# Substitutions in a minibinder against a Thiothrix DUF302 protein

The target was a DUF302 domain-containing protein from Thiothrix.

Target sequence: MKRLKKLMLVSVLWLATAMTATGAEHGDNLKLTLVYDSPYGFEETLESLRNTIYAHNFRVFPDRYLEEGLVDEFSVNTRQVSVRFCNFSDLNAAIQIEPQVGVVLPCTITVIESEDGKVQLLTGNVKAMLTLFDNPKLTVAFQDLEKKYQAIIDEVTL

Starting binder: SLADLTDEEEDRFVAKALRKQQEARDAARNADPYSFEEMDDVNEKMMTALVVTHLALKAIDKND

Predicted structure:
Amino acid sequence: MKRLKKLMLVSVLWLATAMTATGAEHGDNLKLTLVYDSPYGFEETLESLRNTIYAHNFRVFPDRYLEEGLVDEFSVNTRQVSVRFCNFSDLNAAIQIEPQVGVVLPCTITVIESEDGKVQLLTGNVKAMLTLFDNPKLTVAFQDLEKKYQAIIDEVTL
Amino acid sequence: SLADLTDEEEDRFVAKALRKQQEARDAARNADPYSFEEMDDVNEKMMTALVVTHLALKAIDKND
Repeated sequence: MKRLKKLMLVSVLWLATAMTATGAEHGDNLKLTLVYDSPYGFEETLESLRNTIYAHNFRVFPDRYLEEGLVDEFSVNTRQVSVRFCNFSDLNAAIQIEPQVGVVLPCTITVIESEDGKVQLLTGNVKAMLTLFDNPKLTVAFQDLEKKYQAIIDEVTL
Repeated sequence: SLADLTDEEEDRFVAKALRKQQEARDAARNADPYSFEEMDDVNEKMMTALVVTHLALKAIDKND
């Protein structure tokens, strides 16, 4: 039962349609979301994340927060900020190839503090995002984006 | 606390996460990719779905 619940949650999150889903060769390839542990506090992680994103030539949009009360019925105490960013030249180029890519391309990294004070970063899985579009012209742009995501995460969690 | 959910509460949490995913998917399907306001709404719904899903997955693992 719990494995079925996990599969239901993972398999549908990023899909505007199911038409491009190829299925994972391995369990990890089905994940649309990646989670990384931060060794630092929430505010320090968040500040480092913004600085690192800026240093990689992205523009940072206004932050997003989980709506108050959204999970209150479950007595969950958490803190989160979603940092949204883009390179406008790269974004425009990708949209000219595939207009629907705009639904995933303001990149987002979310910093989450758990009830025990543990801090994590949550990202979309760029390889999984690429499989949602049956368009090989996106491959180079998404591979480059994946490298930038990994570089940002590695620097923030160093 | 995520560790203290009953089986019924856990099922409702999972259902809420799945509903947020569907809302985000519907918004993405209907949005004009050249409208910043519409794409901003999609991004908010996707962020919400992502976070609620993450918390639901942690709840499942902690109530194991």

All structures and outcomes were computed rather than measured, with each effect judged by comparing one predicted interface with another.

## Glu10Ile, Asn43Gln and Glu44Lys

The first variant changed three polar binder residues. Glu10, in helix 1, had formed salt bridges with target Lys2 and Lys5. In helix 2, Asn43 had hydrogen-bonded to target Arg84 and Thr108, and Glu44 had paired with target Arg64.

Together the substitutions were predicted to destabilize the complex, and the starting design was kept. The binder could not be placed reliably. Repulsion between its new Lys44 and target Arg64 was a plausible cause, though not an isolated one.

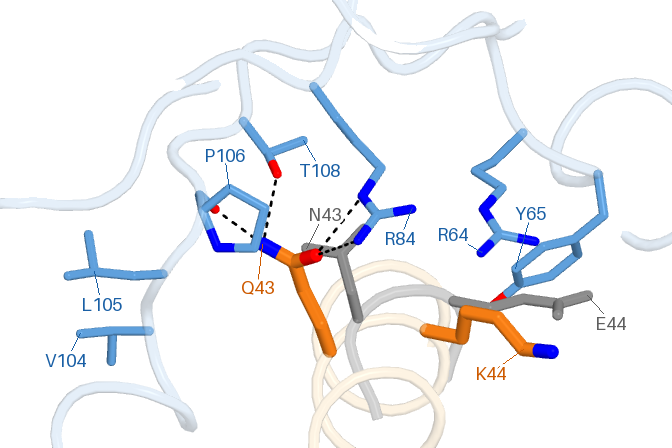
Asn43Gln and Glu44Lys near target Arg64, Arg84 and Thr108, with old side chains in gray, new ones in orange and target residues in blue. Dashes in these pictures mark polar contacts in a single prediction; the text follows the consensus of the predictions, so the two can differ.

## Val14Asp and Leu50Ala

Binder Val14, which had rested against target Lys5 and Leu9, became aspartate. Binder Leu50, which had touched target Leu13 and Thr33, became alanine.

Computed binding went down sharply, with no dependable arrangement of the two chains, and the pair was dropped. Placing a charge beside a leucine and shortening a hydrophobic side chain probably cost nonpolar packing on both helices.

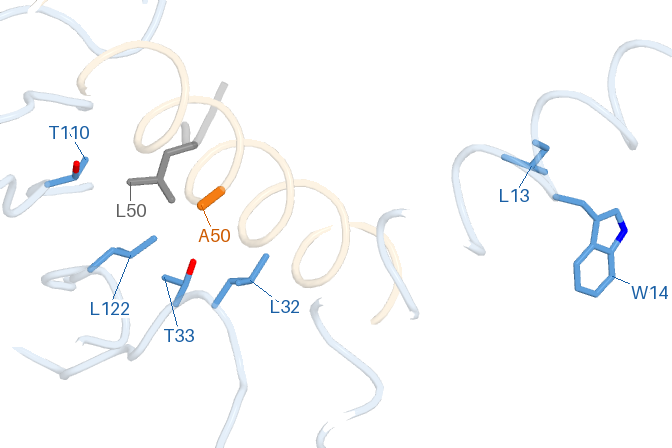
Leu50Ala among target Leu13, Leu32, Thr33 and Leu122.

## Val51Gly

Val51Gly removed a binder side chain that had lain against target Leu66 and Gln80.

This substitution alone was predicted to impair binding and was not kept. The bound geometry was uncertain, but glycine offers no side chain for packing and tends to loosen a helix, and either could explain the loss.

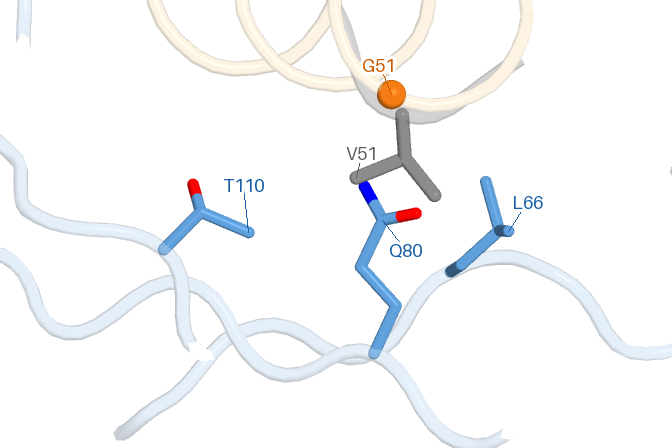
Val51Gly beside target Leu66, Gln80 and Thr110.

## Ala49Tyr, Leu57Met and Asp61Tyr

All three substitutions fell in binder helix 2. Ala49 had only grazed target Leu13, Leu57 had contacted target Lys6, Leu9 and Val10, and Asp61 had formed a salt bridge with that same lysine.

The variant was predicted to destabilize the complex and was set aside. Its contacts could not be assigned with confidence. Losing the charge pair or crowding the interface with tyrosines may have contributed.

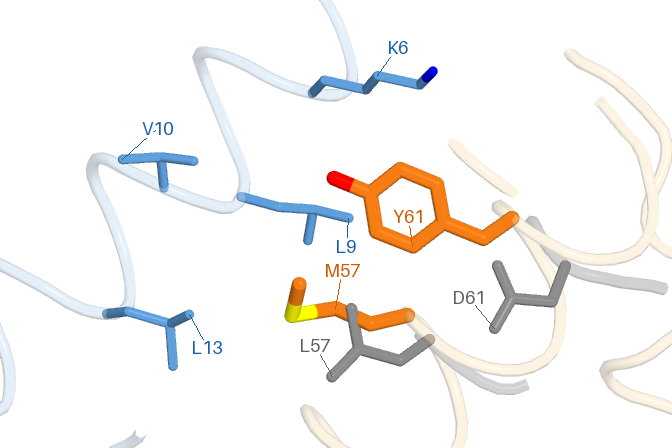
Leu57Met and Asp61Tyr near target Lys6, Leu9 and Val10.

## Ala56Met

Binder Ala56, in marginal contact with target Leu9, was lengthened to methionine.

Computed binding fell, so alanine stayed. No trustworthy bound structure emerged to show why. The site may have lacked room, since a small residue with little contact does not necessarily border an empty pocket.

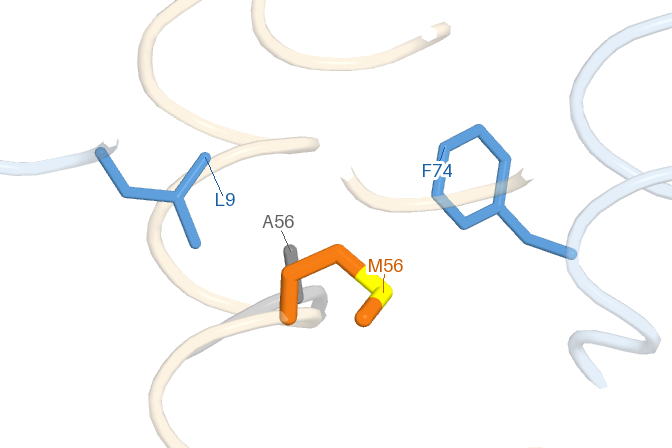
Ala56Met with target Leu9 and Phe74.

## Leu2Arg, Leu18Tyr and Met46Ser

This variant replaced three hydrophobic binder residues. Leu2, in the N-terminal loop, had touched target Val76. Leu18 had met target Met8 and Leu9, and Met46 had met target Trp14 and Val103.

Predicted binding was essentially unchanged, and the starting design remained the best design so far. Arg2 lay against target Ser75 and made a backbone hydrogen bond to target Glu115, Tyr18 contacted target Val12, and Ser46 kept the methionine's partners. New contacts may have offset lost ones, which included some packing on target Phe74.

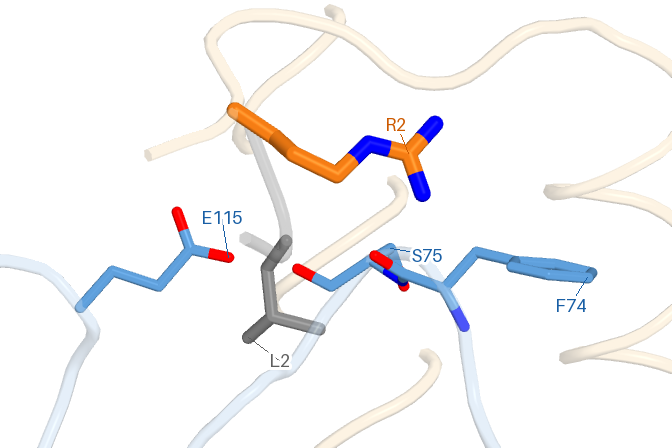
Leu2Arg near target Phe74, Ser75 and Glu115, with the old binder overlaid on the new pose.

## Arg12Leu

In binder helix 1, Arg12 had leaned on the ring of target Phe74. It was changed to leucine.

Computed binding held about level, and the substitution was not carried forward. Leu12 touched the same ring, suggesting that this contact relied on nonpolar surface, which an arginine's stalk can also supply.

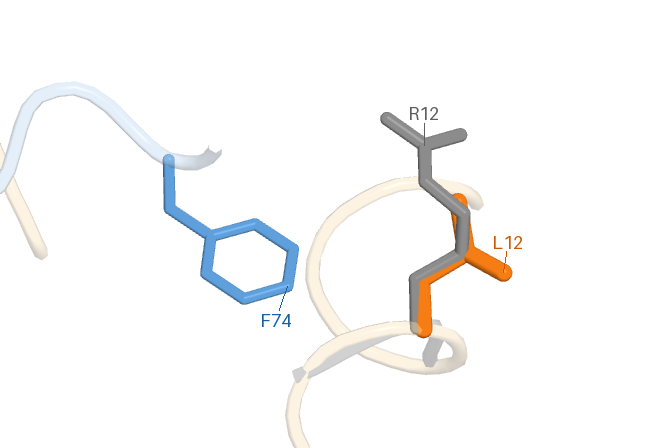
Arg12Leu next to target Phe74.

## Arg12Gln, Phe13Met and Asn43Phe

Binder Arg12 and Phe13 had both touched target Phe74, with Phe13 also reaching target Val71 and Val76. They were replaced along with binder Asn43, the hydrogen-bond partner of target Arg84 and Thr108.

The combination was predicted to impair binding and was discarded. Gln12 still met the target ring, but Met13 fell short of target Val76, and Phe43 touched the asparagine's partners without hydrogen bonds. Either loss could have mattered.

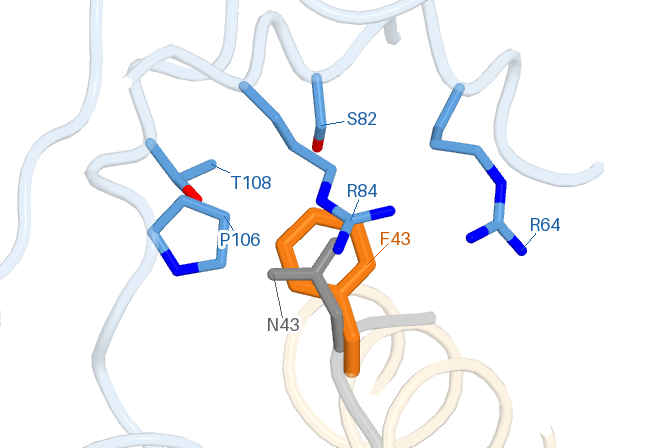
Asn43Phe among target Arg64, Arg84 and Thr108.

## Ser1Arg, Met46Trp and Leu55Ser

Before these substitutions, binder Ser1 had hydrogen-bonded to target Ser75 and Glu115. Binder Met46 had contacted target Trp14 and Val103, while binder Leu55 had brushed target Val71 and Thr78.

Computed binding went down, leaving the starting design in place. Arg1 found no stable partner, Trp46 shifted to target Leu13, and Ser55 hydrogen-bonded to target Asn77. The new contacts apparently did not make up for those surrendered.

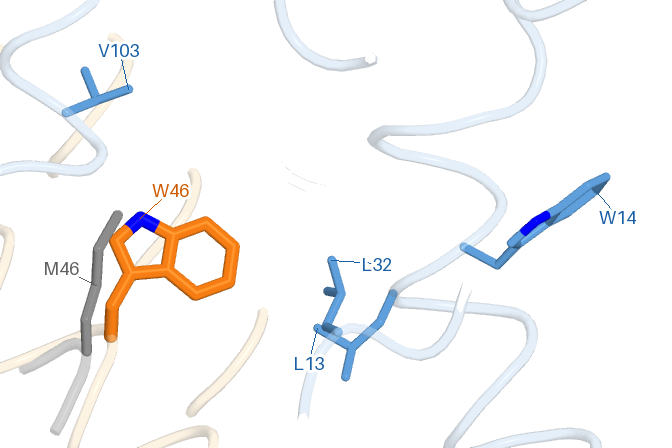
Met46Trp near target Leu13, Trp14, Leu32 and Val103.

## His54Trp

Binder His54 had sat against target Val35 and Leu122, both in strands. Tryptophan put a larger ring there.

The change was predicted to destabilize the complex, and histidine was retained. With the binder's position unresolved, no contacts explained the result, although the bulkier ring may have fitted the strand surface less well.

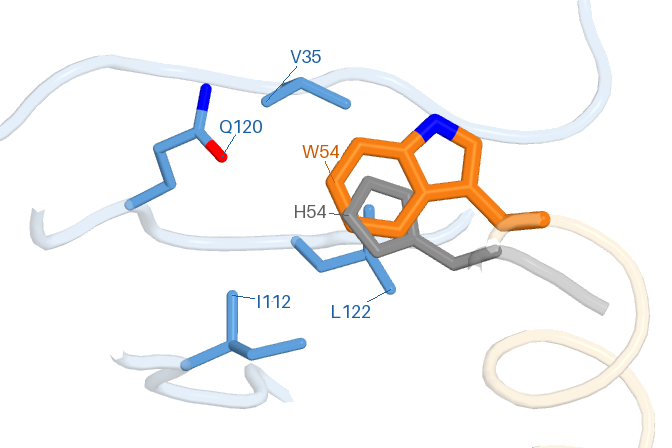
His54Trp with target Val35, Ile112, Gln120 and Leu122.

## Met39Ser, Asn43Gln and Met47Glu

These substitutions ran along one face of binder helix 2. Met39 had touched target Gly102 and Val103, Asn43 had bonded to target Arg84 and Thr108, and Met47 had rested on target Arg64 and Ser82.

The variant was predicted to improve binding greatly and became the best design so far. Ser39 hydrogen-bonded to the target backbone at Gly102, and Gln43 did so at Leu105 and Pro106. Glu47 formed a salt bridge with target Arg64 and a hydrogen bond with target Ser82, while packing against target Leu66 and Thr108. A carboxylate likely suited the arginine and serine better than methionine had, but its share of the gain was not isolated.

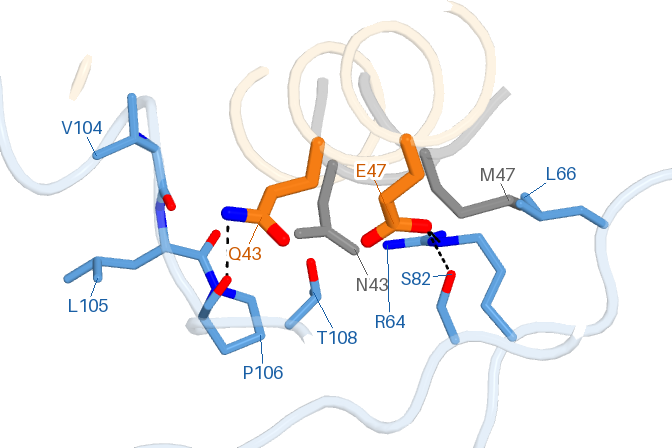
Asn43Gln and Met47Glu near target Arg64, Ser82, Leu105 and Pro106.

## Glu9Asp

On this new background, binder Glu9, which had only skimmed target Phe74, was shortened to aspartate.

There was no appreciable change in computed binding, and glutamate stayed. Asp9 made equally faint contact, as might be expected for a swap that preserved charge at the edge of the interface.

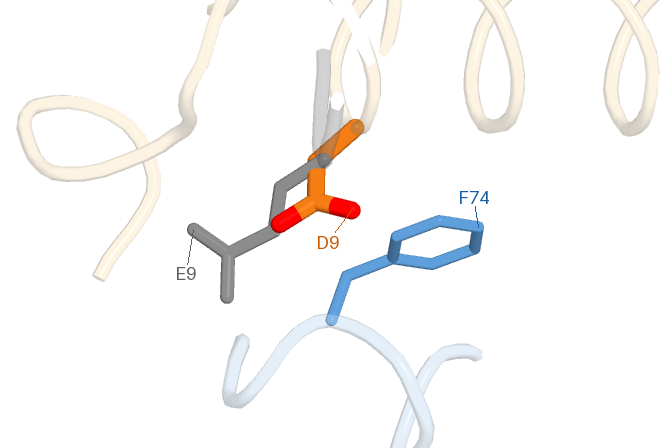
Glu9Asp beside target Phe74.

## Glu10Ile

In the best design so far, binder Glu10 had formed its salt bridge with target Lys6. Here it became isoleucine, with no accompanying substitution.

Computed binding went up, and Ile10 was carried forward. It made only glancing contact with target Lys2 and Lys5, while binder Arg29 gained contact with target Thr17 and binder Gln43 lost its bonds to the target backbone. These contacts did not explain the gain. Both Glu10Ile and Asn43Gln had now appeared in improved designs, which cast suspicion on Glu44Lys in the first variant, although the backgrounds differed.

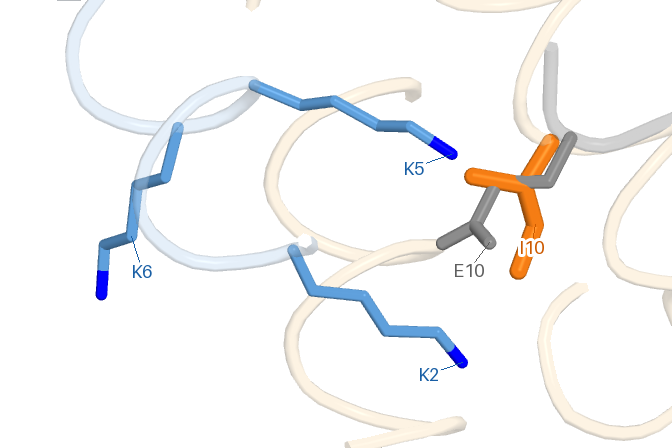
Glu10Ile near target Lys2, Lys5 and Lys6.

## Glu44Asp and Glu47Phe

Two binder glutamates beside target Arg64 were replaced. Glu44 had lain against the arginine, while Glu47 had formed a salt bridge with it and hydrogen bonds with target Ser82 and Thr108.

The pair was predicted to destabilize the complex severely and was rejected. Asp44 made its own salt bridge to the arginine, and Phe47 packed broadly, reaching target Tyr65, Leu66, Val81 and Thr110. That packing seemingly could not replace the polar bonds of Glu47, though Asp44 may have shared the blame.

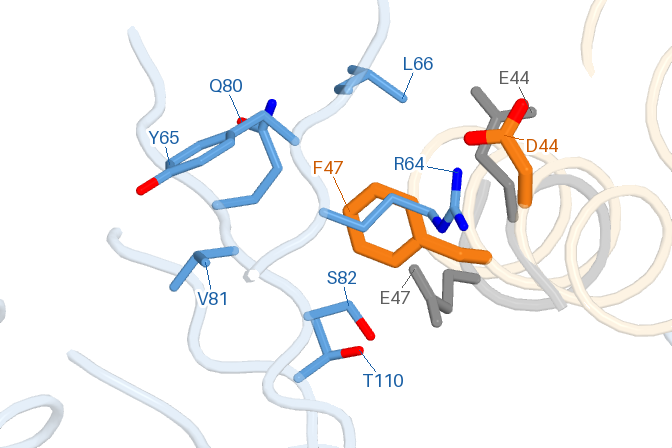
Glu47Phe and Glu44Asp among target Arg64, Tyr65, Leu66 and Ser82.

## Glu47Met and His54Trp

Binder Glu47, the polar partner of target Arg64, Ser82 and Thr108, reverted to methionine. Tryptophan replaced binder His54, which had touched target Val35, Ile112 and Leu122 and hydrogen-bonded to target Gln120.

A large drop in computed binding followed, and neither substitution was kept. Met47 touched only target Thr108 and Thr110, while Trp54 preserved the packing but lacked the hydrogen bond. Lost polar bonds at both sites were a likely cause, and His54Trp had already been unfavorable alone.

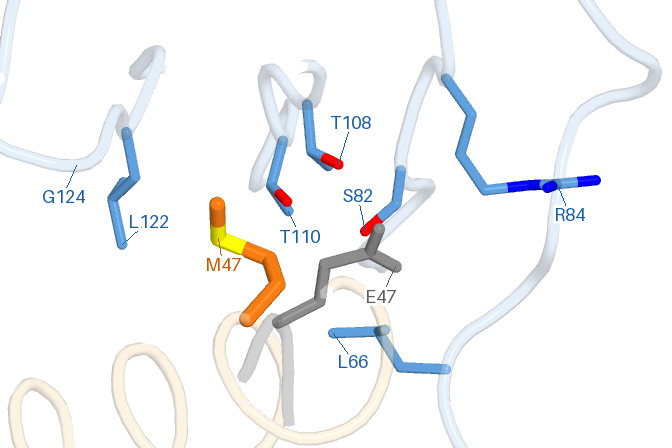
Glu47Met near target Ser82, Arg84, Thr108 and Thr110.

## Val42Ala and Thr48Ile

Binder Val42, which had contacted target Val103, was trimmed to alanine. Binder Thr48, which had contacted target Leu70, became isoleucine.

These substitutions were predicted to stabilize the complex, and both joined the best design so far. Ala42 hardly reached the target valine, whereas Ile48 kept the leucine contact. Elsewhere, the backbone of binder Arg29 gained a hydrogen bond to target Gln100. Isoleucine plausibly matched a leucine better than polar threonine did, and alanine favors helices, but neither was tested separately.

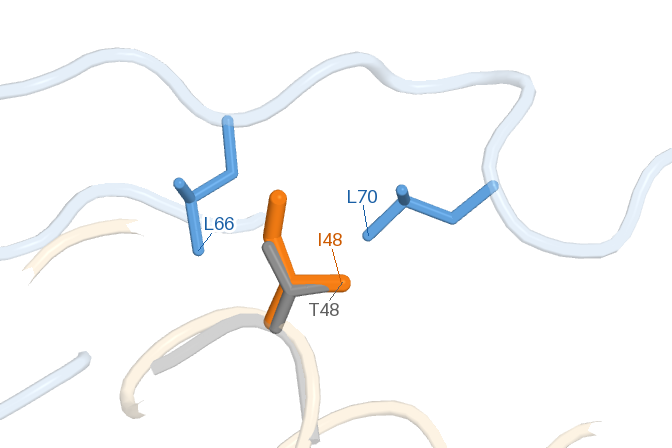
Thr48Ile beside target Leu66 and Leu70.

## Ala28Pro, Glu47Leu and Leu55Phe

This variant altered both binder helices. The backbone of Ala28 had bonded to target Gln100, Glu47 had bonded to target Arg64 and Ser82, and Leu55 had nestled against target Val71, Thr78 and Ile112.

It was predicted to impair binding heavily and was not adopted. No reliable placement was found. Leucine could not reproduce the glutamate's polar bonds, proline may have distorted helix 1, and phenylalanine may have been too large.

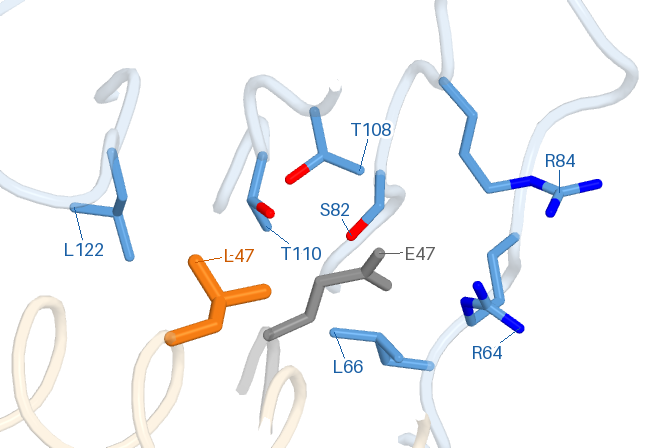
Glu47Leu near target Arg64, Leu66 and Ser82, with the variant overlaid on the earlier design's pose.

## Leu2Phe and Met46Glu

Phenylalanine replaced binder Leu2, which had touched target Val76 and bonded through its backbone to target Glu115. Glutamate replaced binder Met46, which by then had no consistent target contact.

Computed binding fell steeply, and the variant was dropped. Its bound structure was too uncertain to interpret. Position 46 had accepted serine in an earlier combination, so a full charge near hydrophobic target residues was one possible cause, but Phe2 could not be excluded.

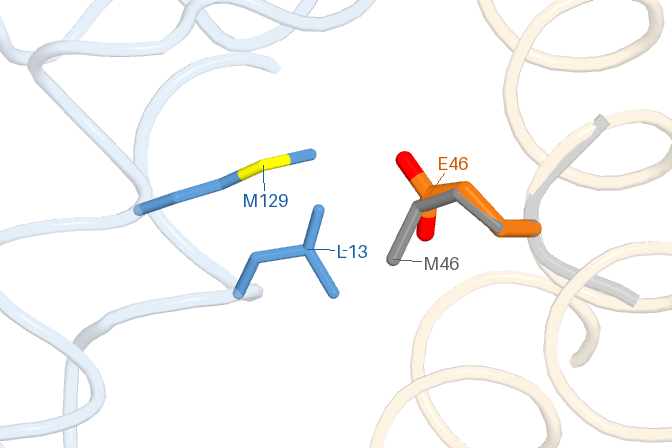
Met46Glu near target Leu13 and Met129, with the variant overlaid on the earlier design's pose.

## The final design

The best design overall carried Glu10Ile, Met39Ser, Val42Ala, Asn43Gln, Met47Glu and Thr48Ile. It was predicted to bind far better than the starting design, and its interface was modelled with confidence.

Final binder: SLADLTDEEIDRFVAKALRKQQEARDAARNADPYSFEESDDAQEKMEIALVVTHLALKAIDKND

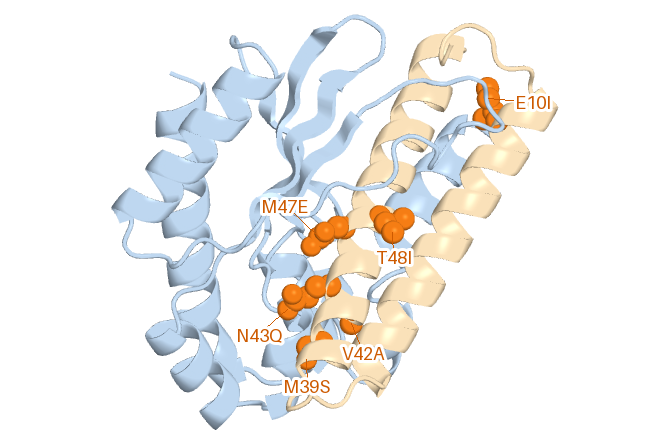
The final complex, with the target in pale blue, the binder in pale orange and side chains that differ from the start as orange spheres.

## What this target wants from a binder

The predictions favored a binder whose helix 2 met the target's arginines with acidic side chains. Binder Asp40 paired with target Arg64 and Arg84, and binder Glu47 bonded to target Arg64 and Ser82. Every variant that made Glu47 hydrophobic lost much computed binding, though each carried other substitutions. Binder Ser39 and Gln43 arrived with Glu47, but their hydrogen bonds did not persist in the final model.

Around this polar site, the predictions favored aliphatic residues at binder positions 48, 50, 51 and 55, covering target Leu32, Leu70, Val71 and Ile112. Histidine at binder position 54 combined packing with a hydrogen bond to target Gln120. Binder Phe13 covered target Val71 and Phe74, binder Val14, Leu18 and Leu57 surrounded target Leu9, and binder Asp11 and Asp61 paired with target Lys5 and Lys6. Isoleucine was preferred to glutamate at binder position 10, for no evident structural reason.

The clearest binder substitutions to avoid were Val51Gly, His54Trp and Ala56Met, each predicted to impair binding alone. With less certainty, combined variants argued against acids at binder positions 14 and 46, lysine at 44, alanine at 50 and proline at 28.